The target is a bacterial toxin of the BrnT family: MHILLLVRFEWDKTKAASNAKKHGVRFSEAIVALEDEAAVTIEDPDSQGEERFISIGTDDRARVLVTVFACRDDAIRIISSRQASKKERRLYEEQP

The starting binder is a nanobody of 125 residues: QVQLVESGGGSVQAGGSLRLSCAASGKTSSIYLMGWFRQAPGKEREGVAALNTIFGRTYYADSVKGRFTVSLDNAKNTVYLQMNSLKPEDTALYYCAAGSVVARNVLRDSRYDYWGQGTQVTVSA

Modelled complex:
Amino acid sequence: MHILLLVRFEWDKTKAASNAKKHGVRFSEAIVALEDEAAVTIEDPDSQGEERFISIGTDDRARVLVTVFACRDDAIRIISSRQASKKERRLYEEQP
Amino acid sequence: QVQLVESGGGSVQAGGSLRLSCAASGKTSSIYLMGWFRQAPGKEREGVAALNTIFGRTYYADSVKGRFTVSLDNAKNTVYLQMNSLKPEDTALYYCAAGSVVARNVLRDSRYDYWGQGTQVTVSA
Repeated sequence: MHILLLVRFEWDKTKAASNAKKHGVRFSEAIVALEDEAAVTIEDPDSQGEERFISIGTDDRARVLVTVFACRDDAIRIISSRQASKKERRLYEEQP
Repeated sequence: QVQLVESGGGSVQAGGSLRLSCAASGKTSSIYLMGWFRQAPGKEREGVAALNTIFGRTYYADSVKGRFTVSLDNAKNTVYLQMNSLKPEDTALYYCAAGSVVARNVLRDSRYDYWGQGTQVTVSA
């Protein structure tokens, strides 16, 4: 039996709009990539304020996305999301 | 470095319960994956349960689903394994493990960088 923790997602609306225009990725699509069970997640070395993480995962259109987010007490704040480079895609696809 | 110390092992009759604890110390701020493994004599070490501390997701081996529960007390840097309805087949040396990268297949020992020394669990018929 598997118990999943319910996670709430949030973001700045202005940042989401600019991200969609610049990268062609909506933050709602980034959620799917963050929920990818095979996603690779590491801590972002930027240590200012709240910790940030970088996640490489697939969305529902089979794109490999690189998403930056921060953890809050009961929420995940999406900061940016873009398509992975060829090297980042290979890292995701070739993980054991 | 990260140090892990398991406790709570012991002997119990089949059907009983035990709770294992794993206290983490050192540079724990970069630990995002905690796991429990076990090794019975003559067998390969196997993953039992794991916890992704970023999203709070839990993972279990099929052999323990519904009987074992992994949990975390962030304030104490301690992960627990609640083991209910124990069977003789659960007899093993149980290890706590920690990793800094969350990826697929989190019940594989290669995901983990730090390991405790183990605590013995013995379940008699």

The site covers a group of target strands, including Thr41, Ile42, Glu43, Phe53 and Phe69, along with nearby loops and both ends of the chain. The nanobody meets it with all three binding loops, CDR1, CDR2 and CDR3. Numbering runs sequentially along each chain and follows no antibody scheme. Every structure and change in binding here is a computed prediction, unconfirmed by measurement. Each round mutates the baseline, meaning the best design so far.

How should I54H+F55D+V101H rank against the starting baseline? In CDR2, Ile54 packs against target Thr41, Phe53 and Phe69, and Phe55 against target Phe69, while Val101 in CDR3 rests on target Ile42.

It is predicted to rank far below, and no reliable binding pose emerges. Putting polar or charged groups on largely nonpolar surfaces probably costs too much, though the blame cannot be divided among the mutations.

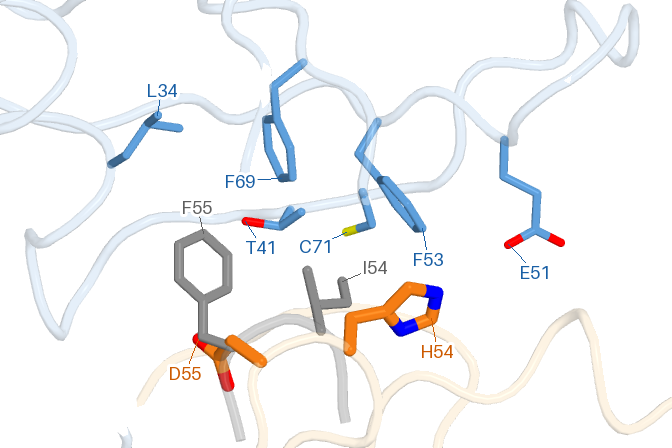
I54H and F55D laid onto the earlier pose near target Thr41, Phe53 and Phe69, with old side chains gray, new ones orange and target residues blue. These views use one predicted model apiece and draw its polar contacts as dashes; the description keeps to bonds found in a majority of the models.

Would you expect Y32L to destabilise the complex? Tyr32 in CDR1 hydrogen-bonds to target Glu43 and Glu51 and lies against Glu43 and Phe53.

No, the complex is predicted to be more stable, and Y32L enters the baseline. Leu32 gives up those bonds and packs on target Thr41, Ile42 and Phe53, suggesting that a compact nonpolar side chain fits this patch better. Other contacts shift too: binder Ser29 bonds to target Glu51, Ile54 trades target Thr41 for Cys71, and Phe55 trades target Phe69 for Val7.

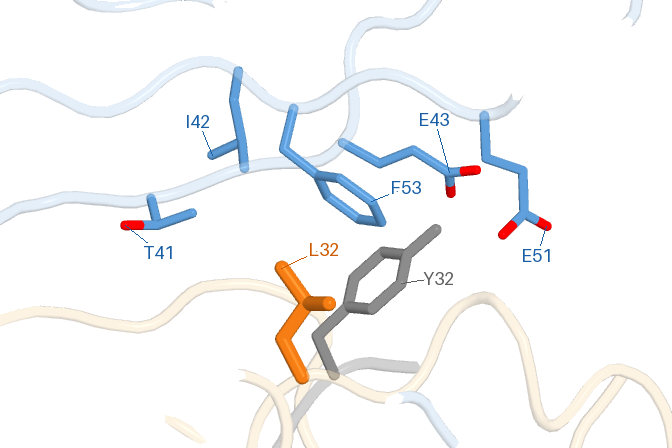
Y32L with target Thr41, Ile42, Glu43, Glu51 and Phe53.

True or false: T28N+R104E+R111L would outperform the baseline? Thr28 in CDR1 pairs its backbone with target Met1. In CDR3, Arg104 lies against target Ala38 and Gln95 and bonds to the Glu93 and Gln95 backbones, while Arg111 bonds to the target's Pro96 backbone.

False, it is predicted to underperform. Asn28 and Leu111 hold no lasting contact, and Glu104 keeps the packing but loses arginine's side-chain bonds. Glutamate cannot donate to backbone carbonyls and may be repelled by the target's acidic tail.

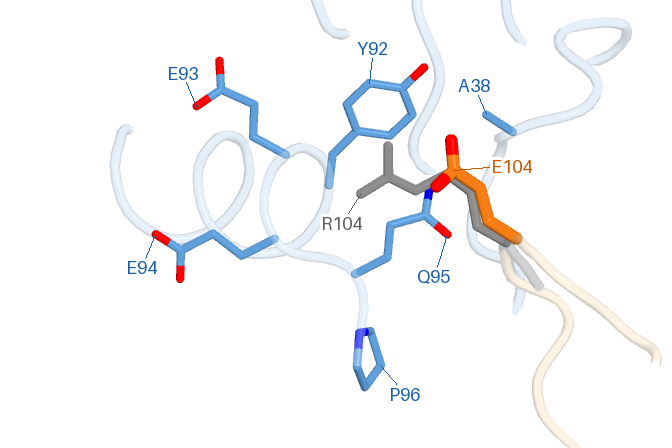
R104E with target Ala38 and the stretch from Tyr92 to Pro96.

Is the effect of I54L+F55P+R104S on affinity positive, negative or null? Binder Ile54 now rests on target Phe69 and Cys71, and Phe55 on target Val7, Phe9, Leu34 and Ile76. Arg104 holds the target's Ala38 and tail.

The predicted effect is strongly negative. Leu54 leaves Phe69 for other target neighbours, Pro55 retains only Val7, and Ser104 bonds to Gln95 but loses the packing. Underfilling the nonpolar pocket around binder position 55 is one likely cost.

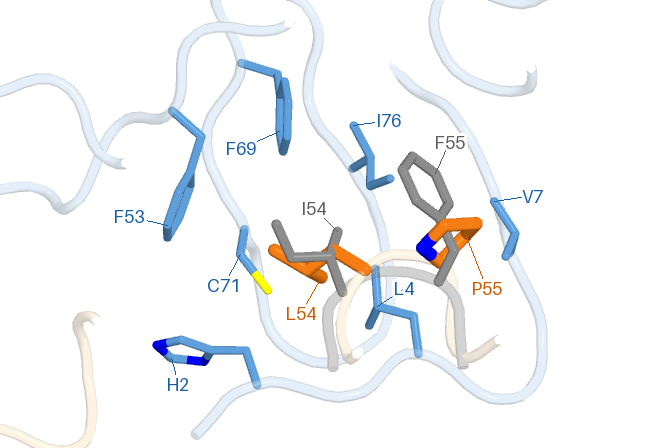
I54L and F55P with target Val7, Phe53, Phe69, Cys71 and Ile76.

Does D109E help or hurt binding? Asp109 in CDR3 has no consistent contact with the target.

Neither, according to the prediction, so the baseline stands. Glu109 also stays clear of the target, and a slightly longer acid presumably matters little there.

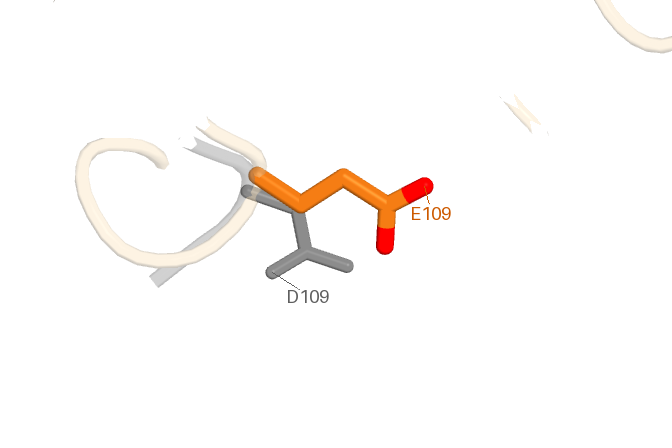
D109E, with no target residue close enough to draw.

Is L32K+Y59F+R111S worth synthesizing for tighter binding? Binder Leu32 sits on target Thr41, Ile42 and Phe53, Tyr59 in CDR2 grazes target Glu37, and Arg111 bonds to the target's Pro96 backbone.

No, it is predicted to bind far worse, and the model cannot place it with confidence. A charged lysine on leucine's nonpolar patch is a plausible cause, although the other mutations may contribute.

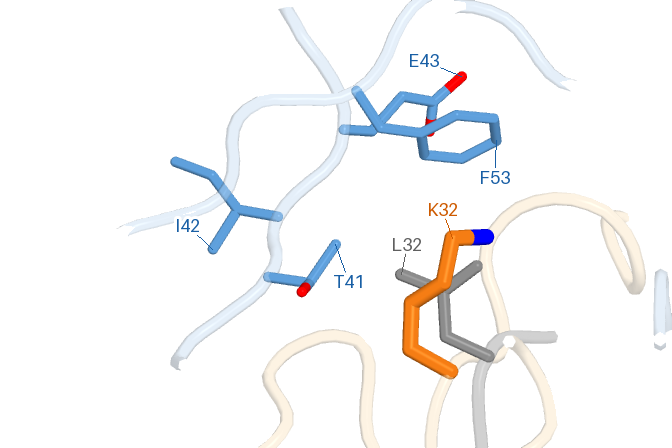
L32K with target Thr41, Ile42, Glu43 and Phe53.

Where should V101I+N105G+R108L rank against the baseline? All lie in CDR3, where Val101 packs on target Ile42, Asn105 bonds to the target's Pro96 backbone, and Arg108 brushes that proline.

It is predicted to rank about level and is not kept. Ile101 still meets Ile42, while Gly105 and Leu108 lose contact and binder Arg111 also releases Pro96. These links to the target's last residue therefore seem dispensable here.

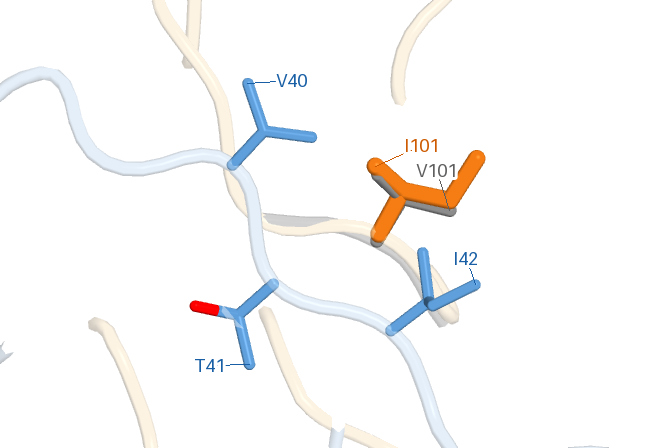
V101I with target Val40, Thr41 and Ile42.

Would I54T+R57N+N105Y destabilise the complex? Binder Ile54 contacts target Phe69 and Cys71, and Asn105 bonds to target Pro96. Arg57 in CDR2 bonds to the target's Glu35 backbone and lies along Glu37.

Yes, the complex is predicted to be less stable. Thr54 keeps only Phe69, Asn57 scarcely reaches Glu37, and Tyr105 packs on Pro96 in place of bonding to it. The shorter CDR2 side chains probably cover both the nonpolar and the acidic surface less well.

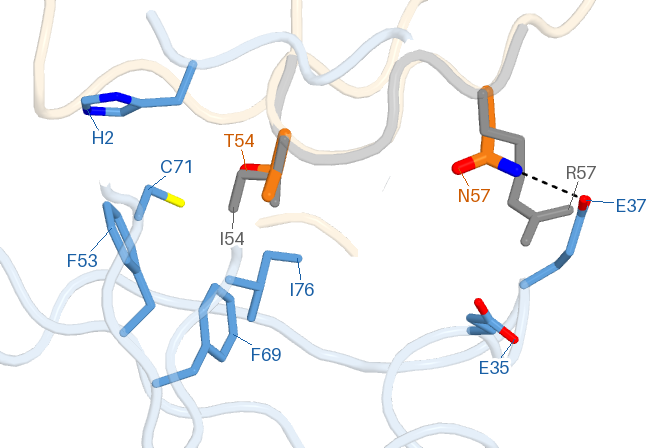
I54T and R57N with target Glu35, Glu37, Phe69 and Cys71.

True or false: M34Y+R57K+N105V would beat the baseline? Met34 in CDR1 packs on target Met1, Arg57 engages target Glu35 and Glu37, and Asn105 bonds to target Pro96.

False, it is predicted to fall far short. Tyr34 and Val105 make no stable contact, and Lys57 forms a salt bridge with Glu37 but loses the Glu35 bond. Positive charge at binder position 57 does not rescue this combination, and the bulky tyrosine may also disturb the nanobody's loops.

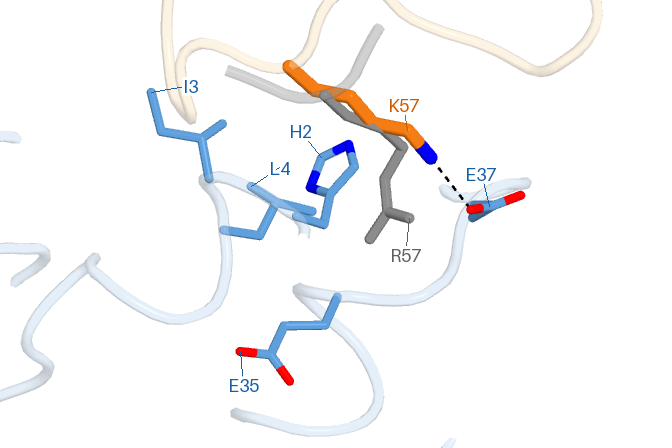
R57K with target Glu35 and Glu37.

Is the effect of A103G on affinity positive, negative or null? Ala103 in CDR3 lightly touches target Ala39, Val40 and Gln95.

The predicted effect is essentially null, and the baseline stays. Gly103 skims the same surface plus target Glu37 and Ala38, while binder Arg111 moves its bond from target Pro96 to Gln95. The methyl group apparently contributes little.

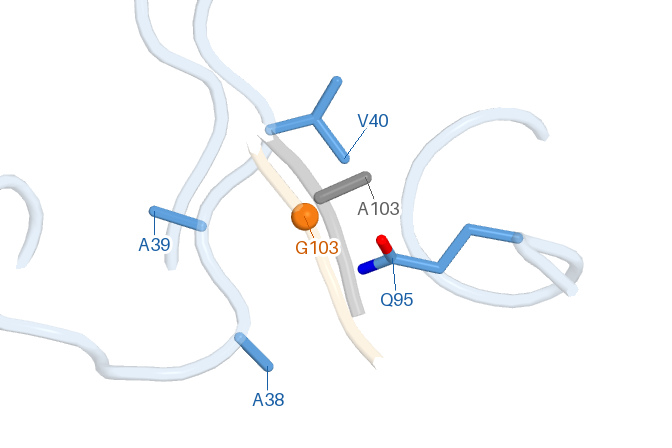
A103G with target Ala38, Ala39, Val40 and Gln95.

Does V101I alone help or hurt binding? Binder Val101 leans on target Ile42.

Neither, as modelled, so it is not adopted. Ile101 leans on the same residue, suggesting that either branched nonpolar side chain serves.

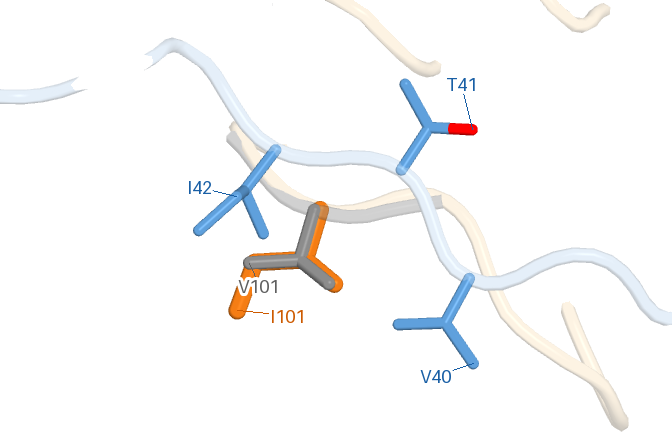
V101I beside target Val40, Thr41 and Ile42.

Is L32M+I54L+Y59L worth making for tighter binding? Binder Leu32 covers target Thr41, Ile42 and Phe53, Ile54 covers target Phe69 and Cys71, and Tyr59 just reaches target Glu37.

No, its predicted binding is far worse. Met32 and Leu54 keep the same partners, Leu54 adds a backbone bond with target His2, and Leu59 loses only a faint contact. The contacts do not explain so large a drop, though side-chain shape may matter.

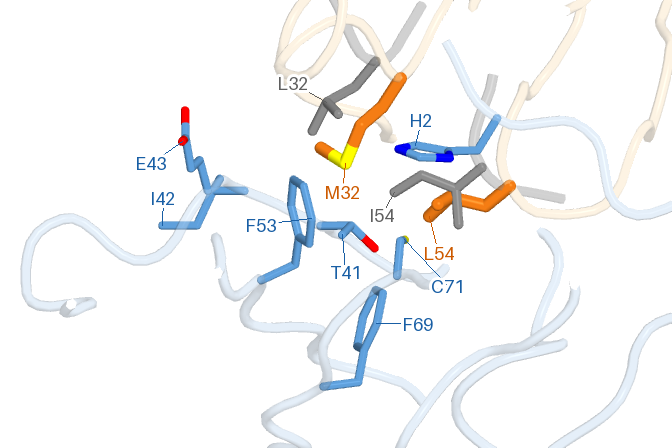
L32M and I54L with target His2, Thr41, Ile42, Phe53, Phe69 and Cys71.

How should L32A+T53V+R104N rank against the baseline? Binder Leu32 fills its patch on the target strands, and Arg104 holds the target's Ala38 and tail. Thr53 in CDR2 packs on target Met1 and pairs its backbone with target Ile3.

It is predicted to rank far below, with no trustworthy pose. Alanine and asparagine are probably too short to replace leucine and arginine, but no single mutation can be blamed.

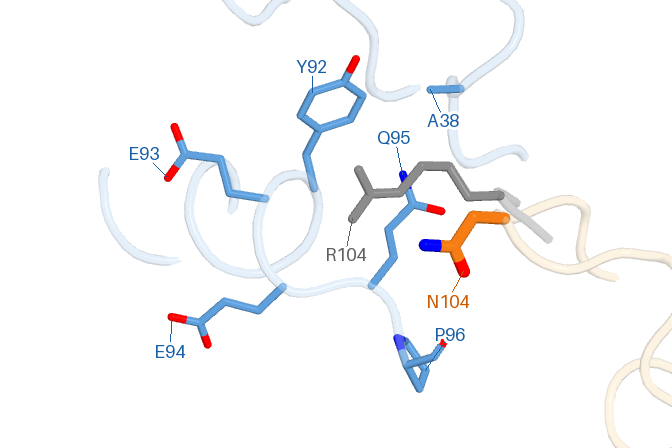
R104N with target Ala38 and the stretch from Tyr92 to Pro96.

Would you expect S30R to destabilise the complex? Ser30 in CDR1 makes only glancing contact with target Glu43.

No, predicted stability stays about the same, and the baseline is retained. Arg30 also only grazes Glu43. An opposite charge nearby seems to add little when no salt bridge forms.

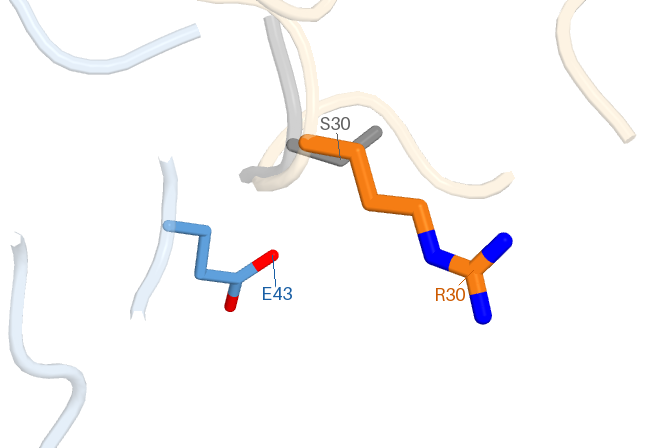
S30R with target Glu43.

True or false: I54L+F55Y+R108K would outperform the baseline? Binder Ile54 meets target Phe69 and Cys71, Phe55 nestles among target Val7, Phe9, Leu34 and Ile76, and Arg108 brushes target Pro96.

False, it is predicted to underperform. Leu54 gains a backbone bond with target His2 but loses Cys71, and Lys108 is out of contact. Tyr55 bonds to the Leu34 backbone but no longer packs on Phe9 or Leu34. The new hydrogen bonds probably fail to repay the lost packing.

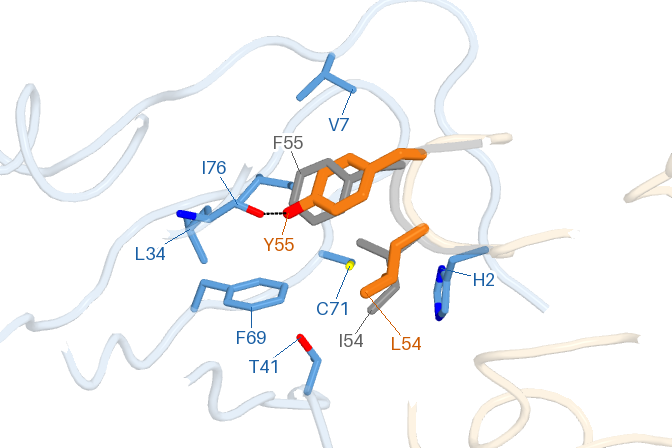
I54L and F55Y with target His2, Val7, Leu34, Phe69, Cys71 and Ile76.

Is the effect of S29T on affinity positive, negative or null? Ser29 in CDR1 bonds to target Glu51 and, through its backbone, to target His2.

It is predicted to be about null, so the baseline holds. Thr29 preserves both bonds and adds packing on the same residues, which apparently brings little extra.

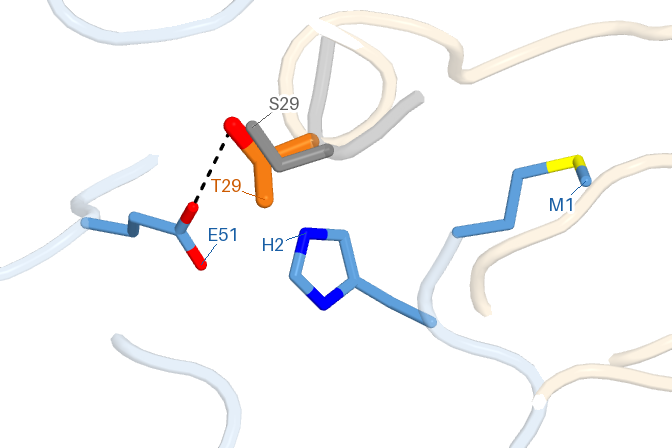
S29T with target Met1, His2 and Glu51.

Does N52K+A103G+R108L help or hurt binding? Asn52 in CDR2 has no persistent target contact, Ala103 skims target Ala39, Val40 and Gln95, and Arg108 grazes target Pro96.

It is predicted to help, and all three mutations join the baseline. Lys52 bonds to the target's Glu37 backbone, Gly103 remains in light contact and Leu108 makes none. Binder Val102 gains packing on target Thr41, and Arg104 and Arg111 add bonds to the target's tail. Since A103G alone and the earlier set containing R108L change little, lysine's reach into this acidic loop is the likeliest cause, though it is never tested alone.

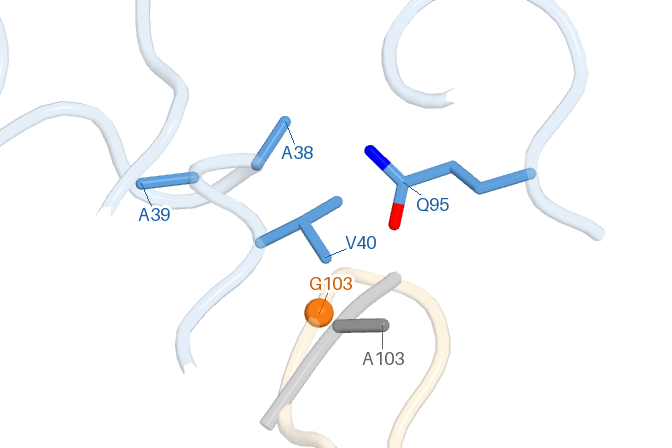
A103G with target Ala38, Ala39, Val40 and Gln95.

Is M34V+F55M+V101I worth synthesizing for tighter binding? Binder Met34 rests on target Met1, Phe55 in this baseline on target Phe9, Leu34, Glu35 and Ile76, and Val101 on target Ile42.

Yes, it is predicted to bind better and becomes the baseline. Val34 hardly touches Met1, Ile101 keeps Ile42, and Met55 adds target Val7 to the phenylalanine's partners. Binder Ile54 gains backbone bonds with target His2 and Leu4 and packs on Ile76. Flexible methionine may let CDR2 settle more closely. V101I alone changes little on the earlier baseline, but the shares of M34V and F55M cannot be separated.

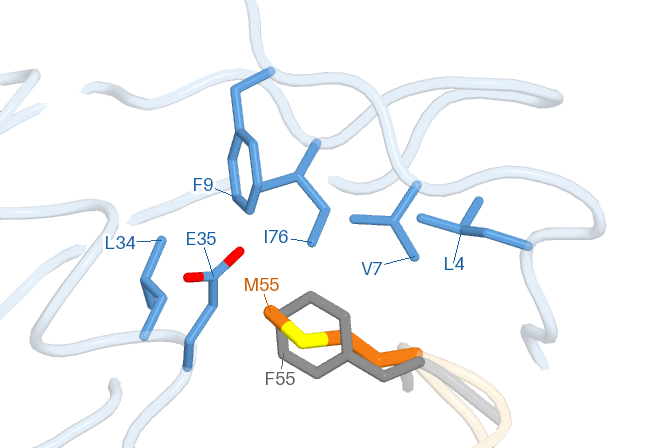
F55M with target Val7, Phe9, Leu34, Glu35 and Ile76.

Where should S30N+R57I+R104Q rank against the baseline? Binder Ser30 grazes target Glu43. Arg57 now lies along target Glu35 and Glu37, bonding to the former's backbone and salt-bridging the latter. Arg104 packs on target Ala38 and Gln95 and bonds to the Gln95 and Pro96 backbones.

It is predicted to rank below. Asn30 gains packing on Glu43, and Gln104 keeps most of arginine's contacts. Ile57, however, loses its hold on the target, and binder Tyr59 loses a bond to Glu37. Abandoning this acidic patch is the most likely cost.

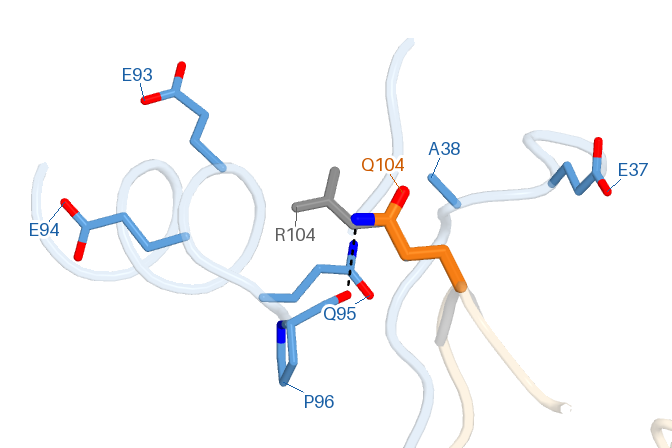
R104Q with target Ala38, Gln95 and Pro96.

The best design carries Y32L+M34V+N52K+F55M+V101I+A103G+R108L. It is predicted to bind far better than the starting nanobody, with a confidently modelled interface.

Its sequence is: QVQLVESGGGSVQAGGSLRLSCAASGKTSSILLVGWFRQAPGKEREGVAALKTIMGRTYYADSVKGRFTVSLDNAKNTVYLQMNSLKPEDTALYYCAAGSIVGRNVLLDSRYDYWGQGTQVTVSA

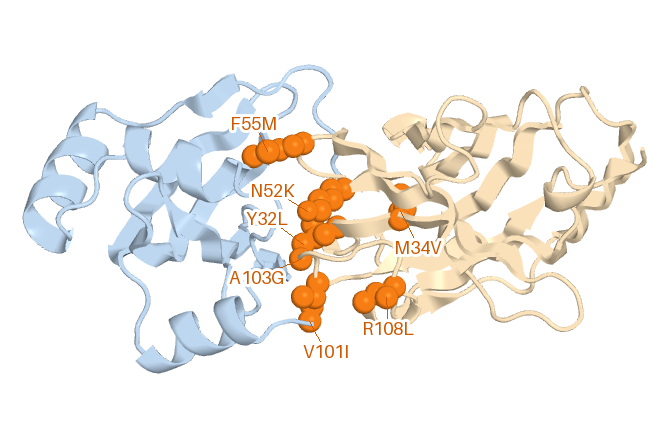
The whole final complex, with the target pale blue, the binder pale orange and side chains that differ from the start as orange spheres.

For this target, the predictions favor a closely fitted nonpolar core. Leucine at binder position 32 covers target Thr41, Ile42 and Phe53, and is the only gain traced to a single mutation. Isoleucine at binder position 54 covers target Phe53, Phe69, Cys71 and Ile76, while methionine at 55 suits the pocket lined by target Val7, Phe9 and Leu34. Either valine or isoleucine at binder position 101 serves against target Ile42. Backbone pairing supports this core, from binder Thr28 and Ile54 to the target's N-terminus and from Val102 to target Thr41.

Around the core, the predictions favor long, positively charged hydrogen-bond donors: binder Lys52 and Arg57 at target Glu35 and Glu37, and Arg104 at the target's tail. They disfavor charged or undersized side chains in the core, and every variant replacing binder Ile54, Arg57 or Arg104 fares worse, although always alongside other mutations. The single substitutions tried at binder positions 29, 30, 103 and 109 leave predicted binding about the same.